Q: The target is a MerR family DNA-binding transcriptional regulator from a Myxococcales bacterium, and the binder is an antibody Fv with two chains, VH and VL, each numbered sequentially as shown.

Target: MANSDSPKLTLDLDEAPRWITTAEAAQIARVTVRTVRRWISVGYIRASKPAGGRVLIDRDSLRAFIEDSAA

Starting design: VH: QVQLQQSGTELKKPGASVKISCKATGYTSTRDTIEWIKQRPGHGLEWIGEINPNNGGANYNENFKGKATFTANTSSNTVYMQLSSLTSEDSAVYYCARSNPLTDETYWGQGTLVTVSA VL: DIVMTQSQKFMSTSVGDRVSVTCKASQNIGNKLAWYQEKPGQSPKTLIYSATTRASGVPDRFTGSASGTDFTLTITNVQSEDLAEYFCQQEDGTPFTFGGGTKLEIK

Predicted structure:
């Protein structure tokens, strides 16, 4: 049994860390990183950039966005 | 039923500004983005930008930075676009549209004609 | 910017025919492609979003398809009310650029 890499499903957000990368968010939502960056820039999902680090996305905000927008 | 109602035709002189409104009527989603599109005869359609009406977050086409500014009034379900320093190149029909930000399904307003002439 | 090319500016067809309107993206845009219909004197109307998903109320004779960066709107059993200009738009990267449009005339 592979332990790492089924294709990402949006329903699997509960297994993701609280803070995920833009690439991970894109994989989960099945969109490009460019689309995830757009969602951040217009405030649909919450992101944080620790000093010296990369942009991280609040997994719970991504879940809420997907669930609310799919309805 | 009309879901987006735009303000009416504008006749302006060069150098003026104009503010176009886009009001959602009937049922609206709290998650929808409002986009603005310019249609000029012979030049096709140009995307001006988008605004999240709940928090004012916006993306602008670089070609319209300094020209277009978006604001929103959430209590009235209305988004505005202001065009500044008008020239004849700004004469066009301007559409607002609402889009589902996950799927990009889009609904268009009726358009607003802006005419700029001396 | 992502360039969207509709190489056919003008097409003419007859009621009952099948016609395809094409659109090519200058780079991979995934499925972030919409087709719009603009009838004379009317604002644009969404036909297809997410490359292949028919918008609510759109007849099933309108079909979207994709192969790589090549996108196609197919209209089967063309009706006289299909007289319109058809535009594609990509929604993968800002600015969300449009194709130049294809005007369909019905004989």
């Amino acid at each position: 049994m592979a332990n790492s890499d089924s294709p990402k499903l949006t329903l699997d957000l509960d297994e993701a860390p609280r803070w995920i990368t833009t690439a991970e968010a894109a994989q989960i939502a099945r969109v490009t990183v460019r689309t995830v960056r757009r969602w951040i820039s217009v405030g649909y999902i919450r992101a944080s950039k620790p000093a010296g680090g990369r942009v991280l996305i609040d997994r719970d905000s991504l879940r809420a966005f997907i669930e609310d927008s799919a309805a | 039923q009309v879901q987006l109602q735009q303000s009416g035709t504008e006749l302006k002189k060069p150098g003026a500004s104009v503010k176009i409104s886009c009001k959602a009527t009937g049922y609206t989603s709290t998650r929808d983005t409002i986009e603005w599109i310019k249609q000029r005869p012979g030049h096709g359609l140009e995307w001006i930008g988008e605004i999240n009406p709940n928090n004012g977050g916006a993306n602008y086409n670089e070609n319209f930075k300094g020209k277009a500014t978006f604001t929103a009034n959430t209590s009235s379900n209305t988004v505005y676009m202001q065009l500044s320093s008008l020239t004849s190149e700004d004469s066009a029909v301007y559409y607002c549209a609402r889009s589902n930000p996950l799927t990009d399904e889009t609904y268009w307003g009726q358009g607003t004609l802006v005419t700029v002439s001396a | 910017d992502i360039v969207m090319t509709q190489s056919q500016k003008f097409m003419s067809t007859s009621v009952g025919d099948r016609v395809s309107v094409t659109c090519k993206a200058s780079q991979n845009i995934g499925n972030k492609l919409a087709w719009y219909q603009e009838k004379p004197g009317q604002s644009p109307k969404t036909l297809i979003y997410s490359a292949t998903t028919r918008a609510s109320g759109v007849p099933d004779r309108f079909t979207g398809s994709a192969s790589g960066t090549d996108f196609t709107l197919t209209i089967t059993n063309v009706q006289s009310e299909d007289l319109a200009e058809y535009f594609c738009q990509q929604e993968d990267g800002t600015p969300f650029t449009f194709g130049g449009g294809t005007k369909l005339e019905i004989k």

All structures and outcomes discussed here are computed from predicted models of the interface, not measured.

The first variant carries one mutation, VH L102->I. In the starting design, L102 in CDR-H3 packs on target residues W39, F65, I66, S69 and A70. What's the predicted binding verdict?

A: Unfavorable: binding is predicted to be weaker, so the starting design stays the current lead. I102 still packs on W39, F65 and S69 but loses I66 and A70. Nearby, VH N100 loses its H-bond to the backbone of S69, and VL D92 its H-bond to T35. Isoleucine is just as greasy as leucine, so the likely problem is its shape, which seems to fill this patch less completely.

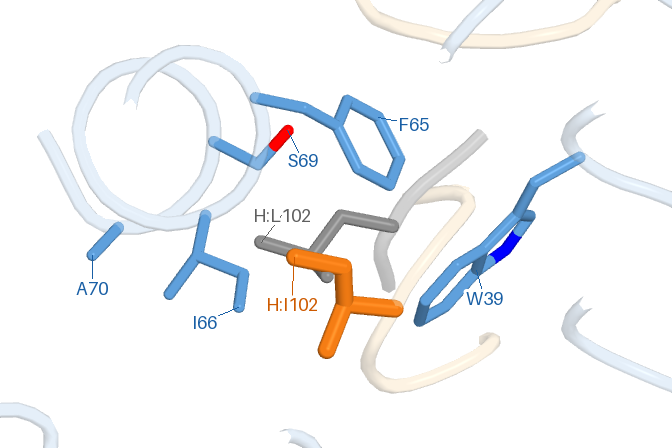
VH L102->I, with the old side chain in gray, the new one in orange and target residues W39, F65, I66, S69 and A70 in blue. Here and below, any dashes link polar atoms that lie close in one sampled model; the text follows the consensus of the predictions, so the two can differ.

Q: Next, three mutations together: VH D32->E, VH E50->Q and VL F96->Y. D32, in CDR-H1, only grazes target Y44. E50, in CDR-H2, packs on R38 and V42 and forms a salt bridge with R38. F96, in CDR-L3, also packs on R38. Does this variant confer improved recognition of the target?

A: No, predicted recognition worsens by a wide margin, and the current lead is unchanged. The model gives no dependable placement for this variant, so its new contacts can't be read. One plausible factor is E50->Q, since neutral glutamine cannot form a salt bridge with R38, but the three mutations aren't separated.

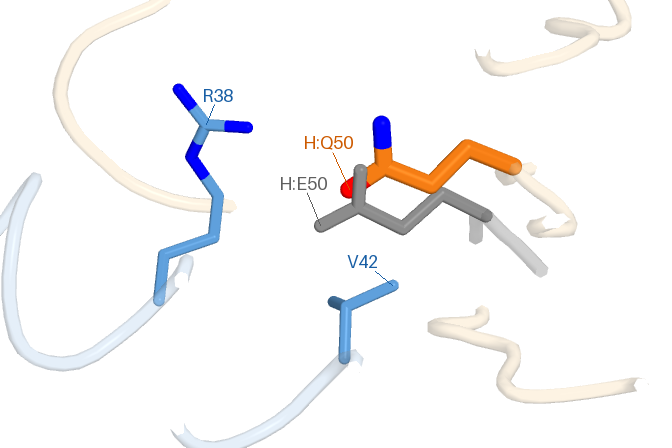
VH E50->Q, shown with target residues R38 and V42.

Q: Now VH R31->S, VH T33->N and VH L102->F. In CDR-H1, R31 makes a backbone H-bond to Y44, packs on D68 and forms a salt bridge with it, while T33 H-bonds to Y44 through both backbone and side chain. L102 covers the W39, F65, I66, S69 and A70 patch. Does the variant enhance binding?

A: No, it is predicted to reduce binding severely, and the lead stays put. Again the binder isn't placed reliably enough to list contacts. Serine has no charge to pair with D68, which may contribute, though nothing here isolates one mutation from the others.

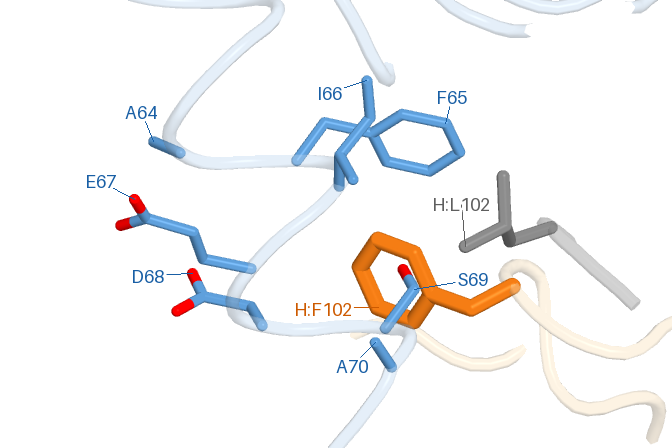
VH L102->F, laid onto the earlier design's pose, near target residues A64 to A70.

Q: What about VH R31->Y, VH L102->I and VL G30->L? R31 and L102 have the contacts just described, and G30, in CDR-L1, has no steady contact with the target. How does this variant stack up against the current lead?

A: Behind it, by prediction, so nothing carries forward. Y31 keeps the backbone H-bond to Y44 and packs on Y44, F65 and D68. I102 holds all of leucine's contacts except A70, L30 packs on V31 and T32, and VL T94 gains packing on R38. Despite the extra packing, the R31–D68 salt bridge is gone, which may be part of the cost.

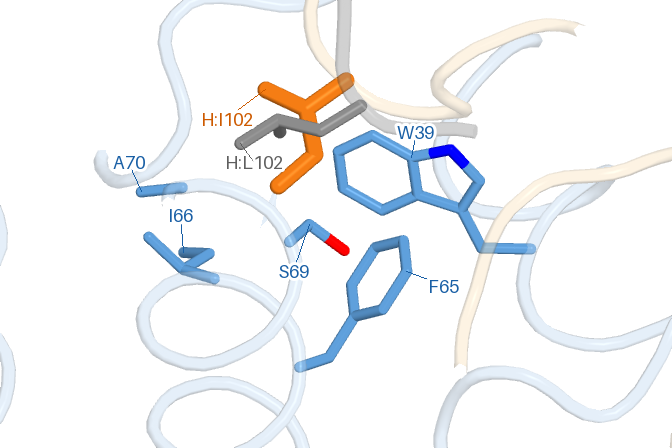
VH L102->I in the variant that also carries VH R31->Y and VL G30->L, with target residues W39, F65, I66, S69 and A70.

Q: Take VL F96->I alone. F96 packs on R38, in a target helix. Can you tell me whether it improves or worsens binding?

A: It is predicted to improve it, and I96 joins the current lead. I96 still packs on R38. Around it, VH E35 gains a salt bridge with R38, VL I2 packs on R34, and VL Q27 H-bonds to R34. A smaller, non-aromatic side chain may leave its neighbors more room to reach these arginines.

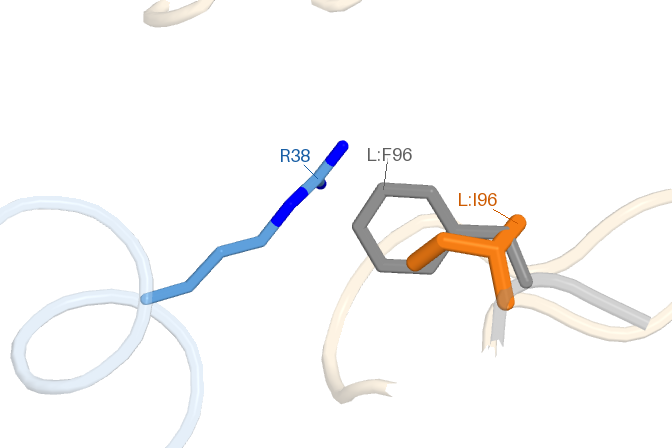
VL F96->I beside target residue R38.

Q: On that lead, consider VH Y27->L, VL G30->A and VL E91->S. Y27, in CDR-H1, has no steady contact, and G30 only brushes T32. E91, in CDR-L3, makes a backbone H-bond to R38. What's the binding verdict?

A: Favorable: predicted binding is stronger, and all three mutations carry forward. Yet the contacts hardly move. L27 still has no steady contact, A30 lies lightly against R30 and T32, and S91 keeps the backbone H-bond, which doesn't depend on the side chain. The contacts therefore don't explain the gain or say which mutation provides it.

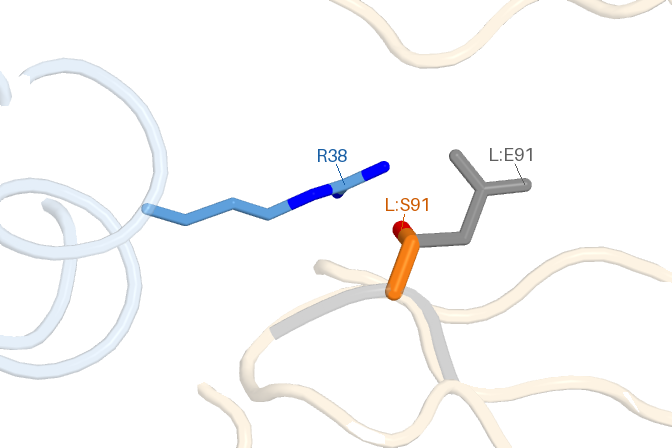
VL E91->S beside target residue R38.

Q: Now VH D104->R, VL Q27->E and VL S91->E. D104, in CDR-H3, forms a salt bridge with R38, Q27 H-bonds to R34, and S91 has its backbone H-bond to R38. Is recognition predicted to improve?

A: No, it worsens greatly, and the lead is kept. E27 gains a salt bridge with R34 and E91 retains the backbone H-bond, but R104 now sits close to R38 with the same charge. That repulsion is a likely contributor. VL I2 also loses its packing on R34, and VL D92 a backbone-to-backbone H-bond with T35.

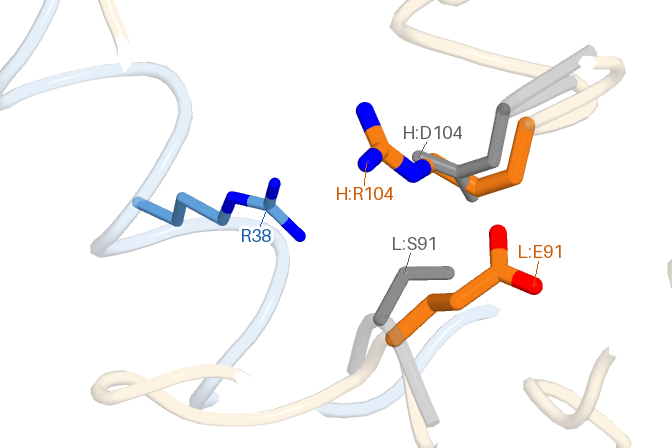
VH D104->R and VL S91->E around target residue R38.

Q: Next is VH N52->V alone. N52, in CDR-H2, H-bonds to the backbone of V42 and packs on V42 and Y44. Does the variant enhance binding?

A: No, predicted binding is essentially unaltered, and N52 stays in the lead. V52 gives up the H-bond but still packs on V42 and Y44. VH N59 adds packing on V42, while VH E50 loses packing on R38 and VH L102 loses F65 and A70. Valine's greasy surface may suit V42 well enough to offset the lost polar contact.

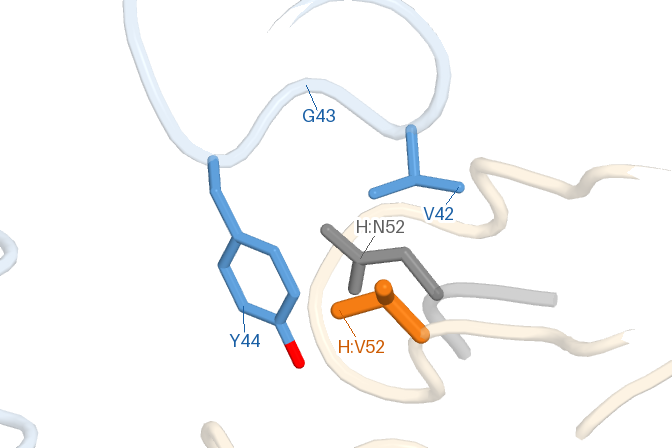
VH N52->V with target residues V42, G43 and Y44.

Q: VH D104->Y is also a single mutation, replacing the residue that forms a salt bridge with R38. How does it compare with the current lead?

A: Behind it in predicted binding, so D104 remains. Y104 H-bonds to R38 and packs on it, so contact isn't lost. What is missing is the negative charge, and that probably matters beside an arginine.

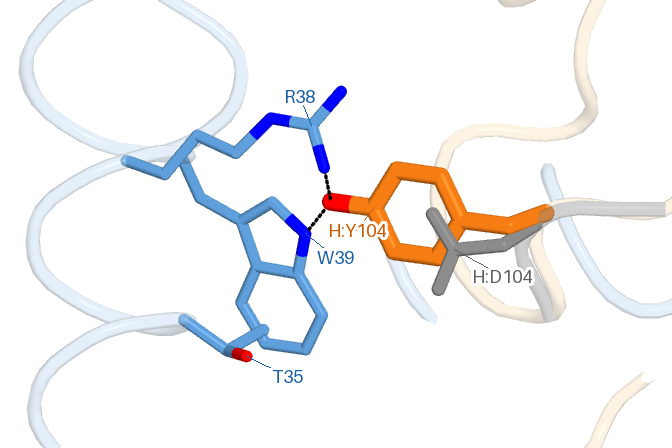
VH D104->Y with target residues T35, R38 and W39.

Q: Then VH T33->V, VH L102->A and VH D104->E. T33 makes its two kinds of H-bond to Y44, L102 covers its five-residue patch, and D104 pairs with R38. Does this improve or worsen binding?

A: It is predicted to worsen it greatly, and the lead stands. E104 keeps the salt bridge. V33, however, only packs on Y44, and A102 reaches only F65. VH R31 gains packing on Y44, while VH N55 loses its H-bond to the backbone of G43. Alanine is probably too small to cover the greasy patch, though the individual effects can't be separated.

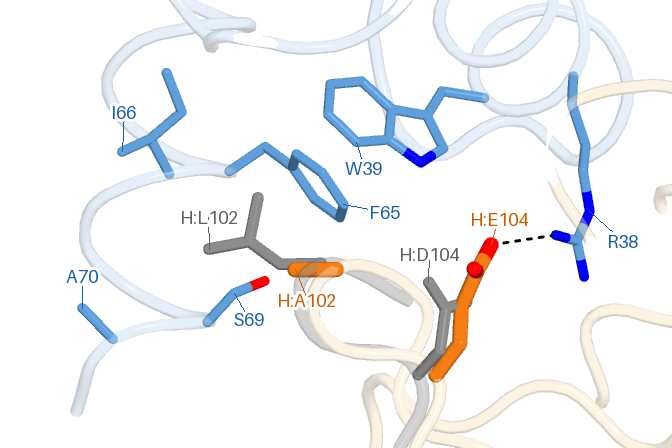
VH L102->A and VH D104->E with target residues R38, W39, F65, I66, S69 and A70.

Q: Now VH P101->R, VL S91->N and VL D92->L. P101, in CDR-H3, makes a backbone H-bond to W39 and packs on Y44 and F65. S91 has its backbone H-bond to R38. D92, in CDR-L3, H-bonds to T32 and T35, packs on T32 and R34, and forms a salt bridge with R34. What's the verdict?

A: Unfavorable: binding is predicted to be far weaker, and none of the three is adopted. The predicted complex is too uncertain to assign contacts. Uncharged leucine cannot replace D92's salt bridge, which plausibly hurts, but the other two mutations may contribute.

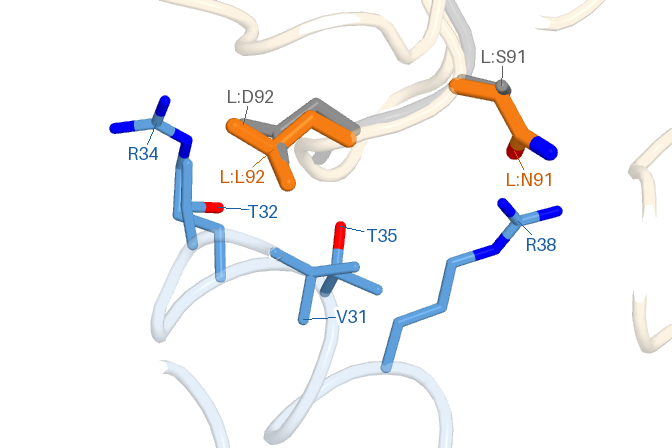
VL D92->L and VL S91->N, laid onto the earlier design's pose, with target residues V31, T32, R34, T35 and R38.

Q: What about VH R31->T, VH D104->P and VL S91->I? In the current lead R31 is listed only with its backbone H-bond to Y44, D104 has its salt bridge with R38, and S91 its backbone H-bond to R38. Does recognition improve?

A: No, the prediction is much worse recognition, leaving the lead as it was. No trustworthy arrangement emerges at the interface. Proline carries no charge to pair with R38, a possible reason among three simultaneous mutations.

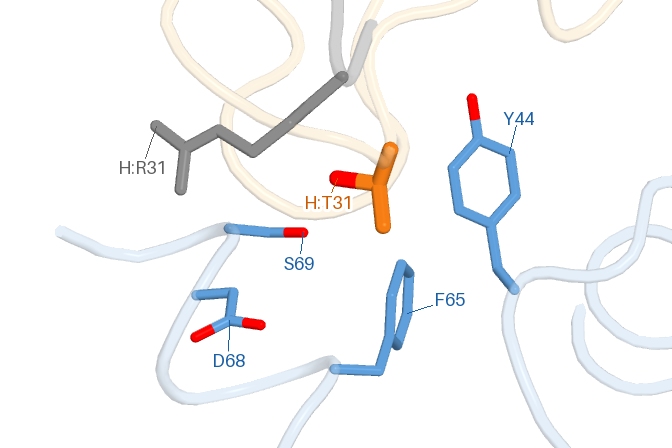
VH R31->T, laid onto the earlier design's pose, with target residues Y44, F65, D68 and S69.

Q: Next, VH L102->R, VL N28->P and VL G93->F. L102 packs on its usual patch, N28 in CDR-L1 makes a backbone H-bond to R34, and G93 in CDR-L3 lies lightly against R34. Does this variant enhance binding?

A: No, it is predicted to reduce it, and the lead is retained. R102 packs on W39, F65 and S69 but misses I66 and A70. P28 loses the H-bond, while F93 packs on R34. VH R31 gains packing on Y44 and F65, but VH N100 loses S69, and VL I2 and Q27 lose R34. A charged side chain is likely a poor match for the greasy patch.

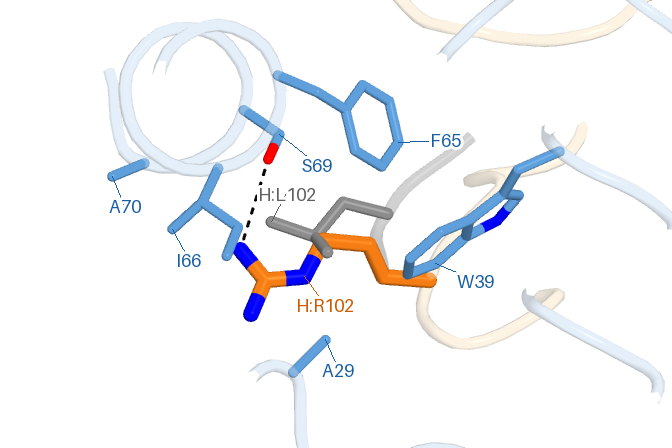
VH L102->R with target residues A29, W39, F65, I66, S69 and A70.

Q: Now VH R31->Y, VH N55->R and VL A30->Y. R31 has its backbone H-bond to Y44, N55 in CDR-H2 H-bonds to the backbone of G43, and A30 just touches R30 and T32. Where does this land against the current lead?

A: Far behind it, by prediction, so all three are dropped. Y31 keeps its H-bond and packs on Y44, F65 and D68, R55 still H-bonds to the backbone of G43, and Y30 packs on V31 and T32. VL Q27 loses its H-bond to R34, and VL I96 its packing on R38. Those losses alone don't account for so large a drop.

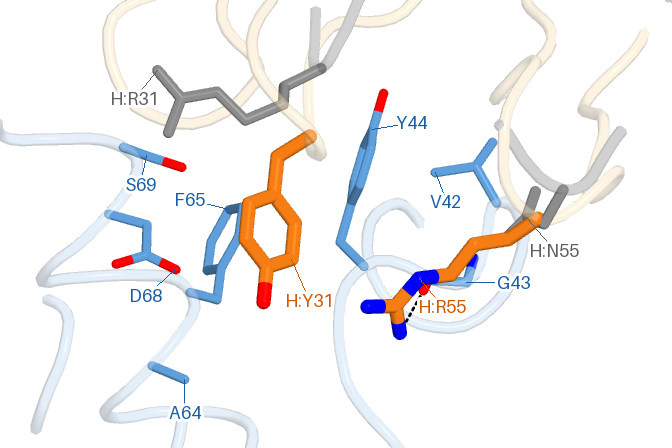
VH R31->Y and VH N55->R with target residues V42, G43, Y44, A64, F65, D68 and S69.

Q: Consider VH G57->L, VH A58->V and VL I29->L. G57 and A58, in CDR-H2, sit lightly against S41 and V42, and I29, in CDR-L1, against R34. Better or worse?

A: Better, by prediction, and all three join the lead. L57 now packs on V42, V58 remains in light contact with S41 and V42, and L29 shifts to a light touch on T32. Some contacts disappear: VH E50 and VL I96 lose packing on R38, and VH N55 its H-bond to G43. Greasy L57 against V42 is the likeliest benefit, but the mutations were not tested apart.

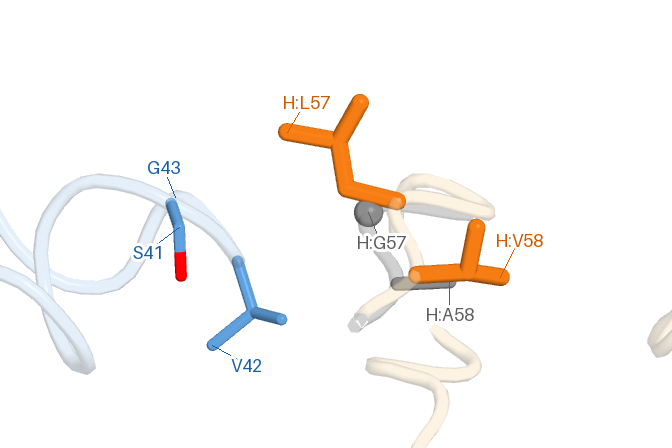
VH G57->L and VH A58->V with target residues S41, V42 and G43.

Q: Next, VL T94->E alone. T94, in CDR-L3, packs on R38. What's the predicted verdict?

A: Strongly unfavorable: much weaker binding, so T94 stays. E94 packs on R34 and forms salt bridges with R34 and R37, but the whole binder adopts a different pose. New charge pairs evidently don't guarantee a better interface, and the contacts at this position don't explain the loss.

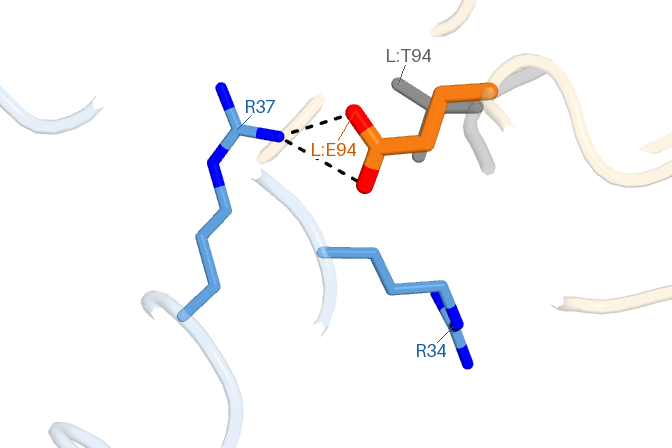
VL T94->E, with the old binder laid onto the new pose, near target residues R34 and R37.

Q: And VH V58->I, where V58 only skims S41 and V42? Does it improve recognition?

A: No; predicted recognition is about the same, and V58 is kept. I58 lightly touches V42 alone. Swapping one greasy side chain for a slightly larger one at a lightly used position plausibly changes little.

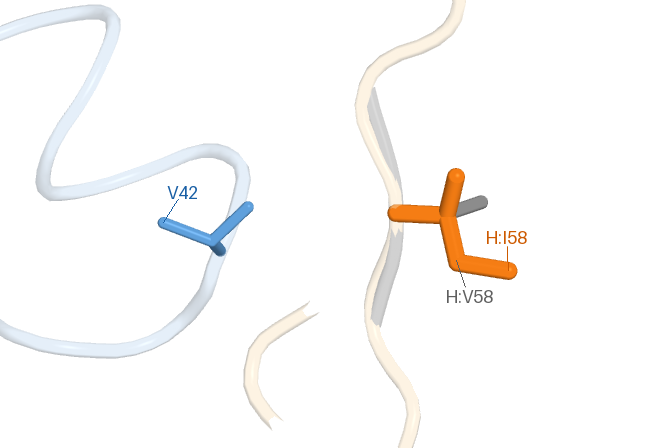
VH V58->I beside target residue V42.

Q: Now VH N100->V, VH D104->I and VL D92->R. N100, in CDR-H3, H-bonds to the backbone of S69, D104 pairs with R38, and D92 holds T32, R34 and T35. Does the variant enhance binding?

A: No, it is predicted to reduce binding drastically, and the lead does not change. The modelled interface is too unsettled to read. R92 would bring positive charge toward R34, and I104 has none to offer R38; both are plausible causes, but neither is isolated.

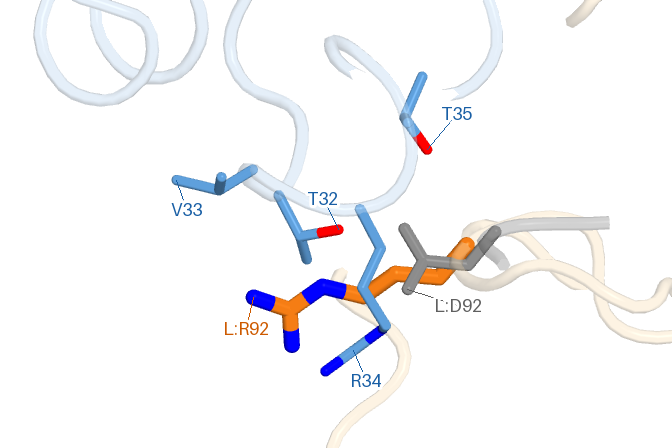
VL D92->R, laid onto the earlier design's pose, with target residues T32, V33, R34 and T35.

Q: Which design is the overall best, then?

A: It is the lead carrying VH Y27->L, G57->L and A58->V with VL I29->L, G30->A, E91->S and F96->I. Its predicted binding is far stronger than the starting design's, though whether it really binds is unknown.

Final design: VH: QVQLQQSGTELKKPGASVKISCKATGLTSTRDTIEWIKQRPGHGLEWIGEINPNNGLVNYNENFKGKATFTANTSSNTVYMQLSSLTSEDSAVYYCARSNPLTDETYWGQGTLVTVSA VL: DIVMTQSQKFMSTSVGDRVSVTCKASQNLANKLAWYQEKPGQSPKTLIYSATTRASGVPDRFTGSASGTDFTLTITNVQSEDLAEYFCQQSDGTPITFGGGTKLEIK

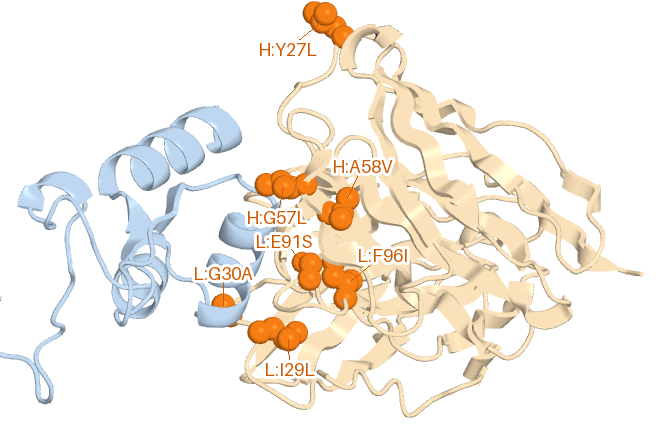
The whole final complex, with the target in pale blue, the binder in pale orange and the side chains that differ from the start as orange spheres.

Q: What does this target want from a binder?

A: The predictions favor negative charge facing its basic helix. VH E35, E50 and D104 pair with R38, and VL D92 pairs with R34. At VH 104, losing the charge is unfavorable even when tyrosine keeps contact; glutamate keeps the salt bridge but was tried only alongside other mutations. Positive charge at VH 104 or VL 92 looks best avoided, though those tests were also combined. Extra acid isn't automatically useful, as VL T94->E shows.

The greasy patch around W39, F65, I66 and A70 favors leucine at VH 102. Isoleucine alone is predicted to be worse, and the variants with phenylalanine, alanine or arginine there also fall behind, with other mutations present. Beside it, VH P101 packs on Y44 and F65, and VH N100 reaches the backbone of S69; both are sensible to keep, on less certain evidence.

Around V42 and Y44, VH T33 supplies H-bonds and VH 57 appears to welcome leucine. VH 52 tolerates asparagine or valine, and VH 58 valine or isoleucine. VH R31 can pair with D68, and every variant replacing it does worse, but never as a lone mutation. At VL 96, compact isoleucine is favored over phenylalanine.